Fitting a nanobody to a charged helical surface on TolA

A helical surface rich in lysine, aspartate and glutamate poses a chemical problem: its charges are comfortable in water, and a binder must repay the cost of covering them. The target here is the cell envelope biogenesis protein TolA from Alcaligenaceae, possibly a single domain of it, and the binder is a nanobody. All structures and binding outcomes are computational estimates, and none has been measured.

Target: MSIIKLSLSAIALSIPAVTFTAHAQTQAPMTNKEIDAQYKADQKKCDGLKGNDKDVCKKEAKATRDNAKADAKQAKKQAESRHDATKEKRNSAYDVAKEKCDAMSGNAKDACMADAKTRYGK

Starting nanobody: QVQLQESGGGLVMTGGSLRLSCAVSGRTFNIRAVAWFRQAPGKEREFVSGMLWNDGSTYSADSVKDRFTISRDKTKNTVYLQMNSLKPEDTAVYYCAAGQSSIPSLISRPGFYDYWGQGTQVTVSS

In silico complex, binder last:
Amino acid sequence: MSIIKLSLSAIALSIPAVTFTAHAQTQAPMTNKEIDAQYKADQKKCDGLKGNDKDVCKKEAKATRDNAKADAKQAKKQAESRHDATKEKRNSAYDVAKEKCDAMSGNAKDACMADAKTRYGK
Amino acid sequence: QVQLQESGGGLVMTGGSLRLSCAVSGRTFNIRAVAWFRQAPGKEREFVSGMLWNDGSTYSADSVKDRFTISRDKTKNTVYLQMNSLKPEDTAVYYCAAGQSSIPSLISRPGFYDYWGQGTQVTVSS
């Protein structure tokens, strides 16, 4: 009967999808359109160079575009993975709460189940 | 749109140290590189040290790479230039610059940067 004493409210859903801390210094990832627009601007800046310097500059601009797109894809996949993990943890906590309710009967079990559903958004 | 403000310049003896600060404010979400340039009277503006924002890579002119260190305070949007073992030839106005590109081969070029501070004077006396 003391399931509430387990402090199930301690489930921390604190990881927002847009917050990335590993090595990224910018505030938000660029969209593909923004990345492509920056790539075109970089190419124009390279056009002021000659010979091998120009060729190196253009390869670096292409690498910068490709890396930005890869980072955006990785950030999206990491956000999805964190979301799925948070959902999985919530579902597992709900399953445990349900099992505790199964030790009860009658109105006590019904109240326990209703509370568990509210607490875990079921 | 983006504002840069340098501070920390002044007079120092040969062999001394200074730390310059560059506060970056405004719409900073597109800044991809920050650098220090300097200009002595009658000379062209020259690259000192720069940082690519996304991976933290740093670049320095050969004349200063053993003595000057660029760094960033991630919580304050502030970039620093630690200048050690100062020499009279380091006397110049030091400028902070910020750009929206992250192209390593362009980091030393003034035309790469979209935003500039007003500069801070550094004077190294004998």

Numbering runs sequentially along each chain, with no antibody scheme. Each step changes the running best, initially the starting nanobody, which has no dependable placement on the target.

Step 1 changes serine 101 to aspartate in the binder's CDR3 loop, where no contacts can yet be assigned. In its presence, predicted binding appears diminished. The variant also lacks a reliable pose, so contacts cannot explain the loss.

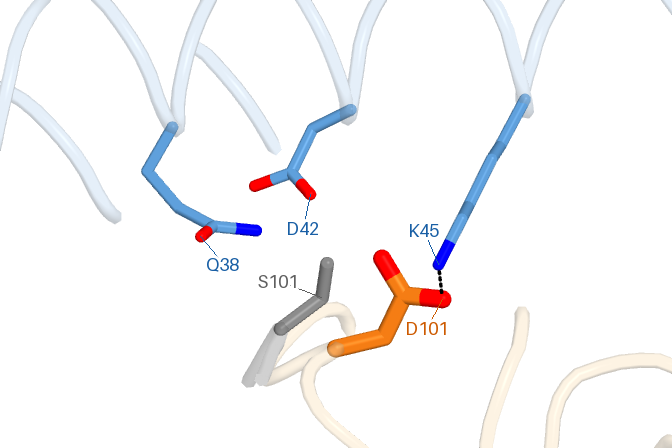
Serine 101 to aspartate near target Gln38, Asp42 and Lys45, with the old side chain gray, the new one orange and target residues blue. The close-ups each come from a single predicted structure, whose polar contacts are dashed; some don't hold up in repeat predictions, and the text doesn't count them.

Step 2 changes isoleucine 103 to valine, proline 104 to serine, leucine 106 to asparagine and phenylalanine 112 to histidine, all in CDR3 and without known partners. The predicted outcome is a loss of affinity. The pose stays unresolved. Removing so much nonpolar surface may hurt, but no single change can be blamed.

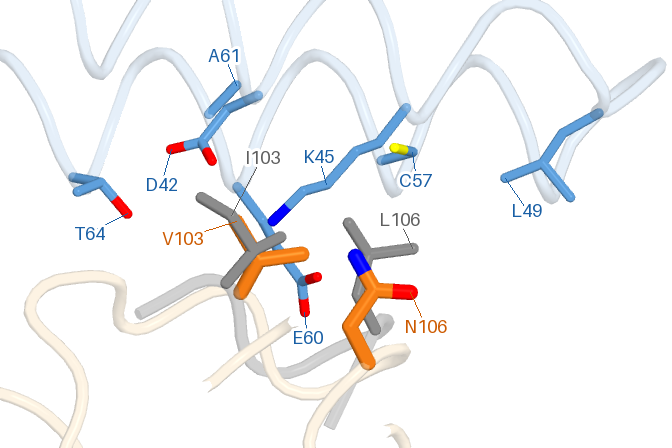
Isoleucine 103 to valine and leucine 106 to asparagine, with target Lys45, Cys57 and Glu60.

Step 3 changes arginine 32 to lysine in CDR1 and glycine 111 to tryptophan in CDR3, again with no established contacts. The modelled interface is plausibly more stable, and both changes carry forward. A credible pose emerges, with Lys32 grazing target Met30 and Gln38, and Trp111 resting on target Leu49. Covering that leucine with a ring may help, though the changes are not separated here.

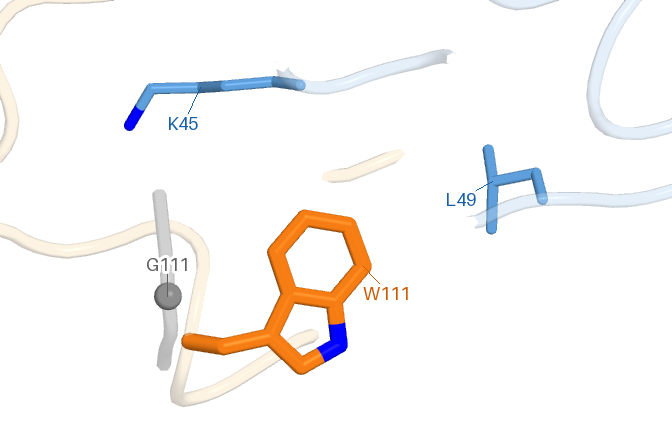
Glycine 111 to tryptophan, with target Lys45 and Leu49.

Step 4 changes serine 102 to glutamate and serine 105 to glutamate in CDR3. Ser102 brushes target Thr64, while Ser105 hydrogen-bonds to target Glu60, including through backbone. With both changes present, the binder's hold is expected to loosen sharply. The pose becomes uncertain, perhaps because an acid now faces an acid where serine donated a hydrogen bond.

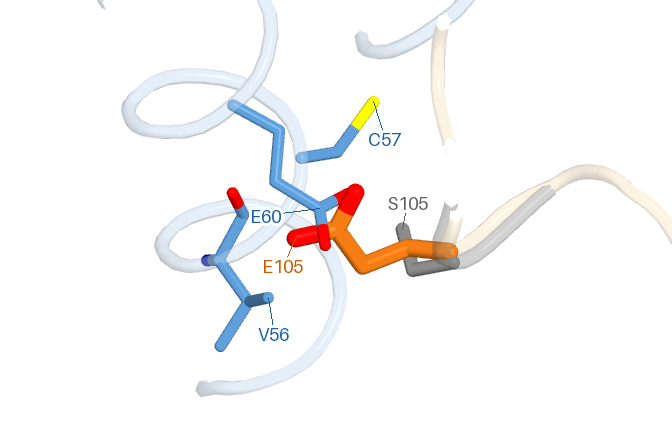
Serine 105 to glutamate, overlaid on the earlier pose, with target Val56, Cys57 and Glu60.

Step 5 changes serine 102 to threonine, at that same light contact with target Thr64. This leaves the predicted hold tighter, and the variant becomes the running best. Thr102 still only skims Thr64, but the binder shifts. Its Ile103 trades target Cys57 for Ala61 and Thr64, its Ser105 settles against Cys57, and its Ser101 stops packing on target Lys45. The branched side chain may help by reshaping the loop.

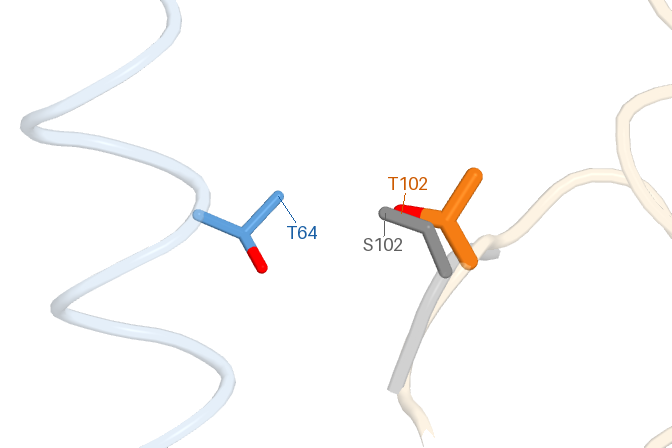
Serine 102 to threonine, with target Thr64.

Step 6 changes tryptophan 111 to glycine, removing a ring that lies against target Lys45, Gly48 and Leu49. Predicted binding appears diminished, so tryptophan stays. The pose moves, and glycine keeps only a faint contact with Lys45. This isolates the ring's contribution, which probably comes from covering nonpolar surface.

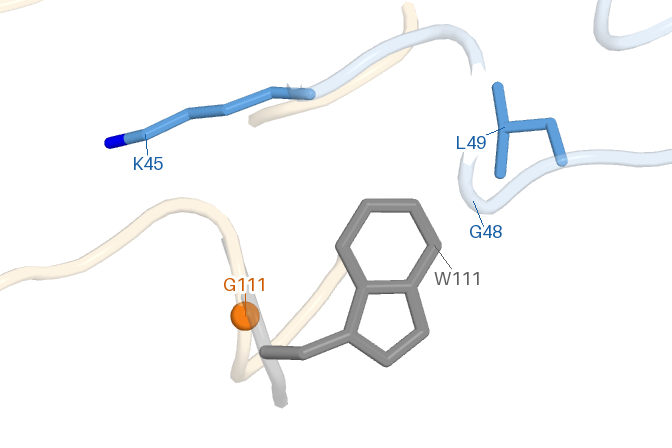
Tryptophan 111 to glycine, with target Lys45, Gly48 and Leu49.

Step 7 changes serine 101 to aspartate and leucine 106 to arginine. Ser101 hydrogen-bonds to target Asp42, and Leu106 nestles among target Lys45, Cys46, Leu49 and Cys57. The prediction is a large loss of affinity, with no trustworthy pose. Either change could be responsible: one brings two acids together, and the other puts charge into a largely nonpolar niche.

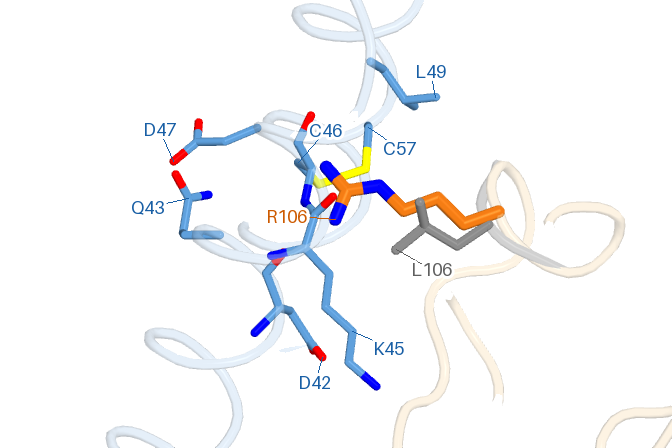
Leucine 106 to arginine, overlaid on the earlier pose, with target Lys45, Cys46, Leu49 and Cys57.

Step 8 changes arginine 109 to tyrosine and aspartate 114 to asparagine in CDR3. Arg109 leans on target Leu49, and Asp114 forms a salt bridge with target Lys45. The modelled interface is plausibly far less stable, and the placement is lost. Neutralizing the salt bridge is a reasonable suspect, but tyrosine may also fit poorly.

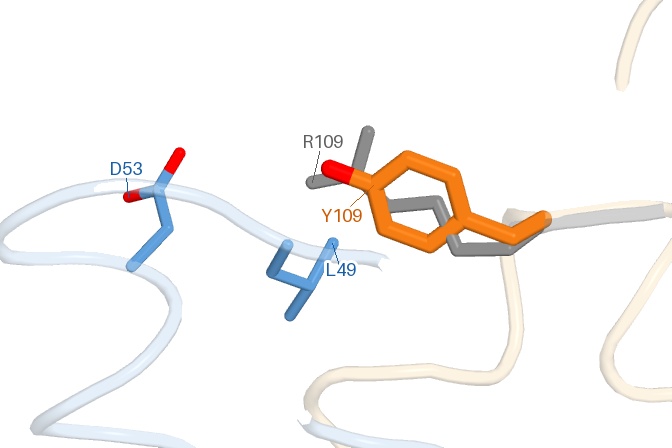
Arginine 109 to tyrosine, overlaid on the earlier pose, with target Leu49 and Asp53.

Step 9 changes lysine 32 to tyrosine and serine 105 to arginine. Lys32 lightly meets target Met30 and Gln38, while Ser105 sits against target Cys57 and hydrogen-bonds to Glu60. The hold is predicted to loosen greatly, and no clear pose remains. Both charges have now fared badly at 105, which suggests limited room, although neither is tested alone.

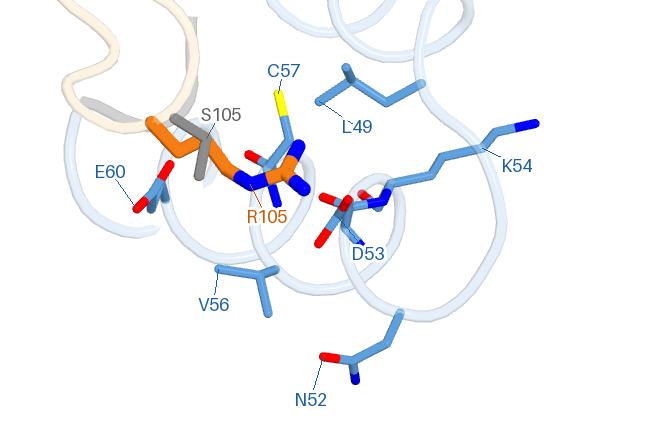
Serine 105 to arginine, overlaid on the earlier pose, with target Val56, Cys57 and Glu60.

Step 10 changes serine 108 to arginine, at a CDR3 position with no persistent target contact. The computed hold is tighter than that of the running best, and arginine is kept. It finds no lasting partner either. As the pose adjusts, binder Ser101 gains packing on target Gln38, binder Gln100 loses its backbone hydrogen bond to Gln38, and binder Arg109 leaves target Leu49. These contacts do not explain the gain.

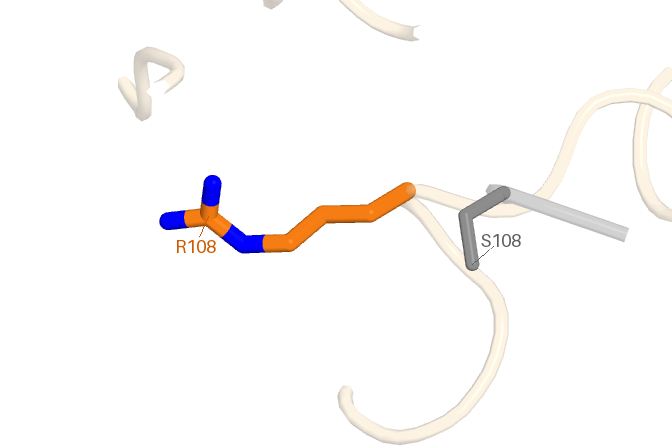
Serine 108 to arginine, with no target residue close enough to draw.

Step 11 changes phenylalanine 29 to aspartate in CDR1, along with glycine 99 to isoleucine, glutamine 100 to threonine and threonine 102 to serine in CDR3. Phe29 rests on target Gln27, Gly99 has no regular partner, and Gln100 and Thr102 graze target Gln38 and Thr64, respectively. Predicted binding appears enhanced, and all four changes carry forward.

Asp29 makes no lasting contact, Ile99 brushes target Lys45, Thr100 forms a backbone hydrogen bond with Gln38, and Ser102 still skims Thr64. In the shifted pose, binder Arg109 regains target Leu49 and adds a salt bridge to target Asp53. Binder Ser101 moves its packing from Gln38 to Lys45, while binder Leu106 leaves Leu49 and Trp111 leaves Lys45. The new polar pairings may account for the gain, but no one change earns the credit.

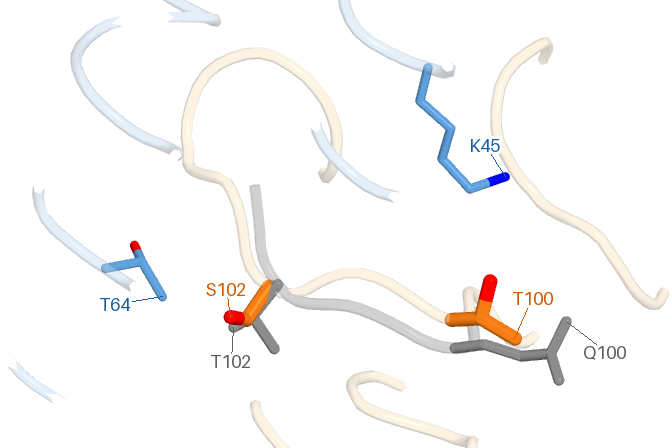
Glutamine 100 to threonine and threonine 102 to serine, with the old binder overlaid on the new pose, near target Lys45 and Thr64.

Step 12 changes leucine 106 to aspartate and aspartate 114 to threonine. Leu106 presses against target Lys45 and Cys57, and Asp114 pairs with the charge of Lys45. The predicted outcome is a steep loss of affinity, without a dependable pose. Giving up nonpolar packing and a salt bridge together probably costs too much.

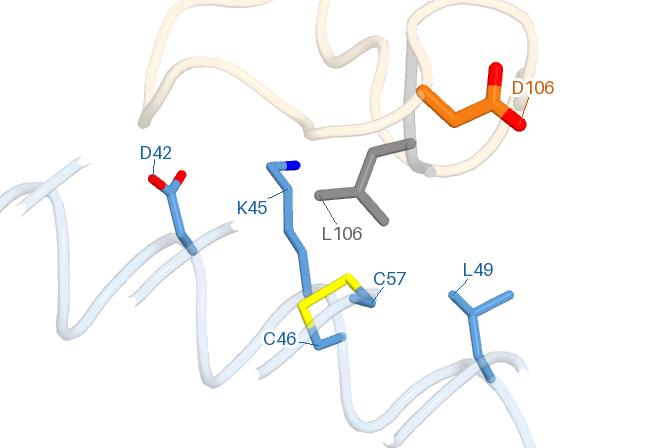
Leucine 106 to aspartate, overlaid on the earlier pose, with target Lys45, Leu49 and Cys57.

Step 13 changes leucine 106 to isoleucine, at the same contact with target Lys45 and Cys57. The modelled interface is plausibly much less stable, and the binder has no settled position. Isoleucine matches leucine in size and oiliness but branches nearer the backbone, so shape seems to matter here.

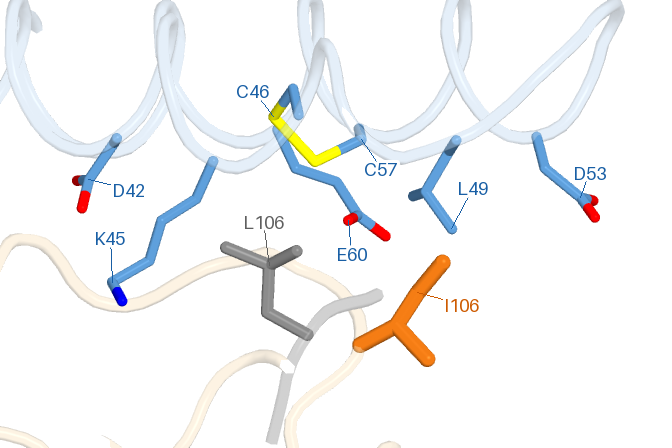
Leucine 106 to isoleucine, overlaid on the earlier pose, with target Lys45, Cys46 and Cys57.

Step 14 changes proline 104 to serine, replacing a ring that lies against target Glu60. The hold is expected to loosen considerably. Ser104 does hydrogen-bond to Glu60, including through backbone, and in the altered pose binder Leu106 gains target Leu49 while Trp111 gains target Lys45 and Gly48. However, binder Thr100 loses its bond to target Gln38, Ser101 its packing on Lys45, and Arg109 its salt bridge to target Asp53. Proline's rigidity probably organizes the loop in a way that extra hydrogen bonds cannot replace.

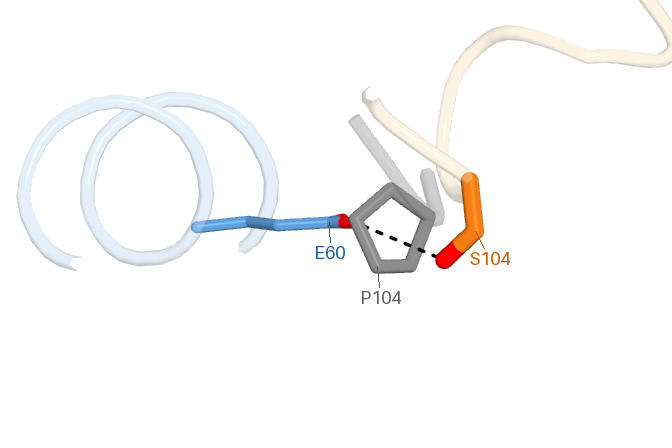
Proline 104 to serine, with target Glu60.

Step 15 changes arginine 109 to leucine and aspartate 114 to tryptophan. Arg109 contacts target Leu49 and Asp53, and Asp114 pairs with target Lys45. The predicted hold is far looser, and the pose is indeterminate. Both salt bridges are removed at once, and nonpolar bulk seems a poor substitute.

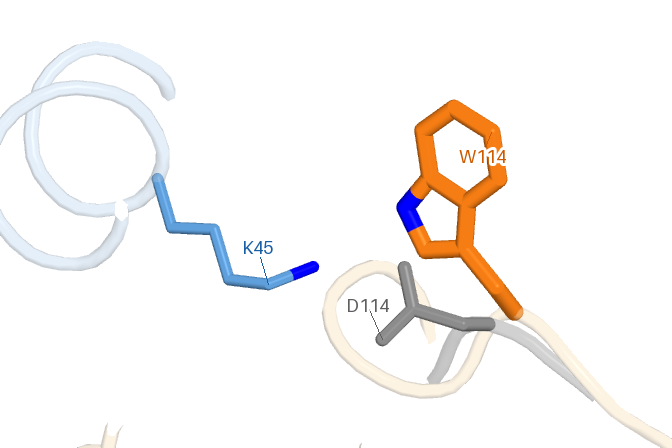
Aspartate 114 to tryptophan, overlaid on the earlier pose, with target Lys45.

Step 16 changes serine 101 to isoleucine, where serine hydrogen-bonds to target Asp42 and lies against Lys45. Predicted binding appears greatly diminished, with no convincing placement. Isoleucine is bulkier and, like the aspartate tried earlier, lacks a hydroxyl to donate to Asp42, which may explain both results.

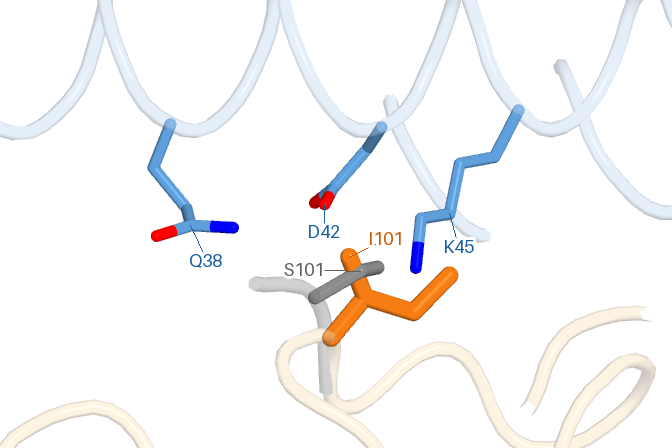
Serine 101 to isoleucine, overlaid on the earlier pose, with target Gln38, Asp42 and Lys45.

Step 17 changes leucine 106 to tyrosine, again at the contact with target Lys45 and Cys57. The prediction is a large loss of affinity, and the pose is no longer defined. The ring probably overfills a niche that seems to demand leucine's shape.

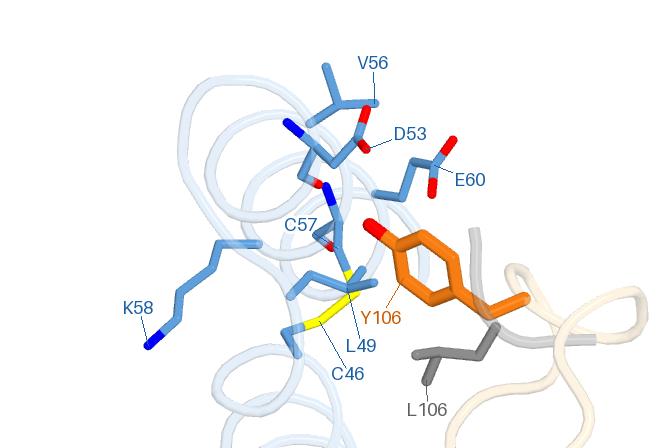
Leucine 106 to tyrosine, overlaid on the earlier pose, with target Leu49, Val56 and Cys57.

The best design overall comes from step 11 and differs from the start by Asp29, Lys32, Ile99, Thr100, Arg108 and Trp111. It is predicted to bind far better than the start, with moderate confidence in the modelled interface.

Final nanobody: QVQLQESGGGLVMTGGSLRLSCAVSGRTDNIKAVAWFRQAPGKEREFVSGMLWNDGSTYSADSVKDRFTISRDKTKNTVYLQMNSLKPEDTAVYYCAAITSSIPSLIRRPWFYDYWGQGTQVTVSS

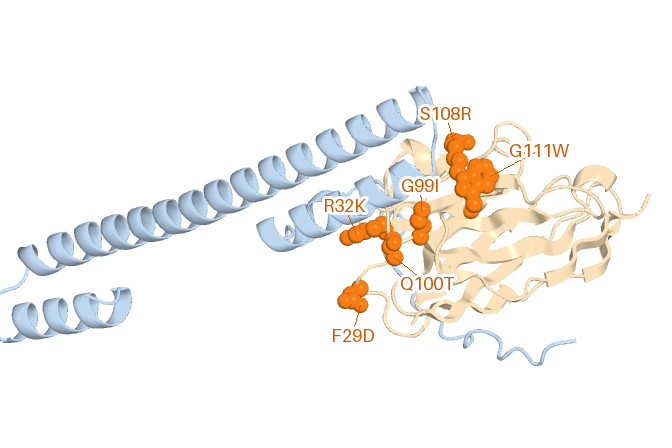
The whole final complex, with the target pale blue, the binder pale orange and side chains that differ from the start as orange spheres.

The predictions favor a binder whose CDR3 lies along the target's helices, mixing closely fitted nonpolar groups with small hydrogen-bond donors. They favor leucine at 106 against target Lys45 and Cys57, proline at 104 against Glu60, and serine at 101 facing Asp42. Binder Ser105 bonds to target Glu60, Thr100 makes a backbone bond to target Gln38, and Ile103 covers target Asp42, Glu60, Ala61 and Thr64. Binder Phe112 covers target Lys45, Gly48 and Leu49 and makes a backbone bond to Lys45, and tryptophan is preferred to glycine next door at 111.

Charge appears best placed at binder Arg109, opposite target Asp53, and Asp114, opposite target Lys45, although neither is changed alone. The predictions argue against giving up those pairs, adding charge or bulk at 101 or 105, removing the proline at 104, or replacing Leu106, even with its isomer.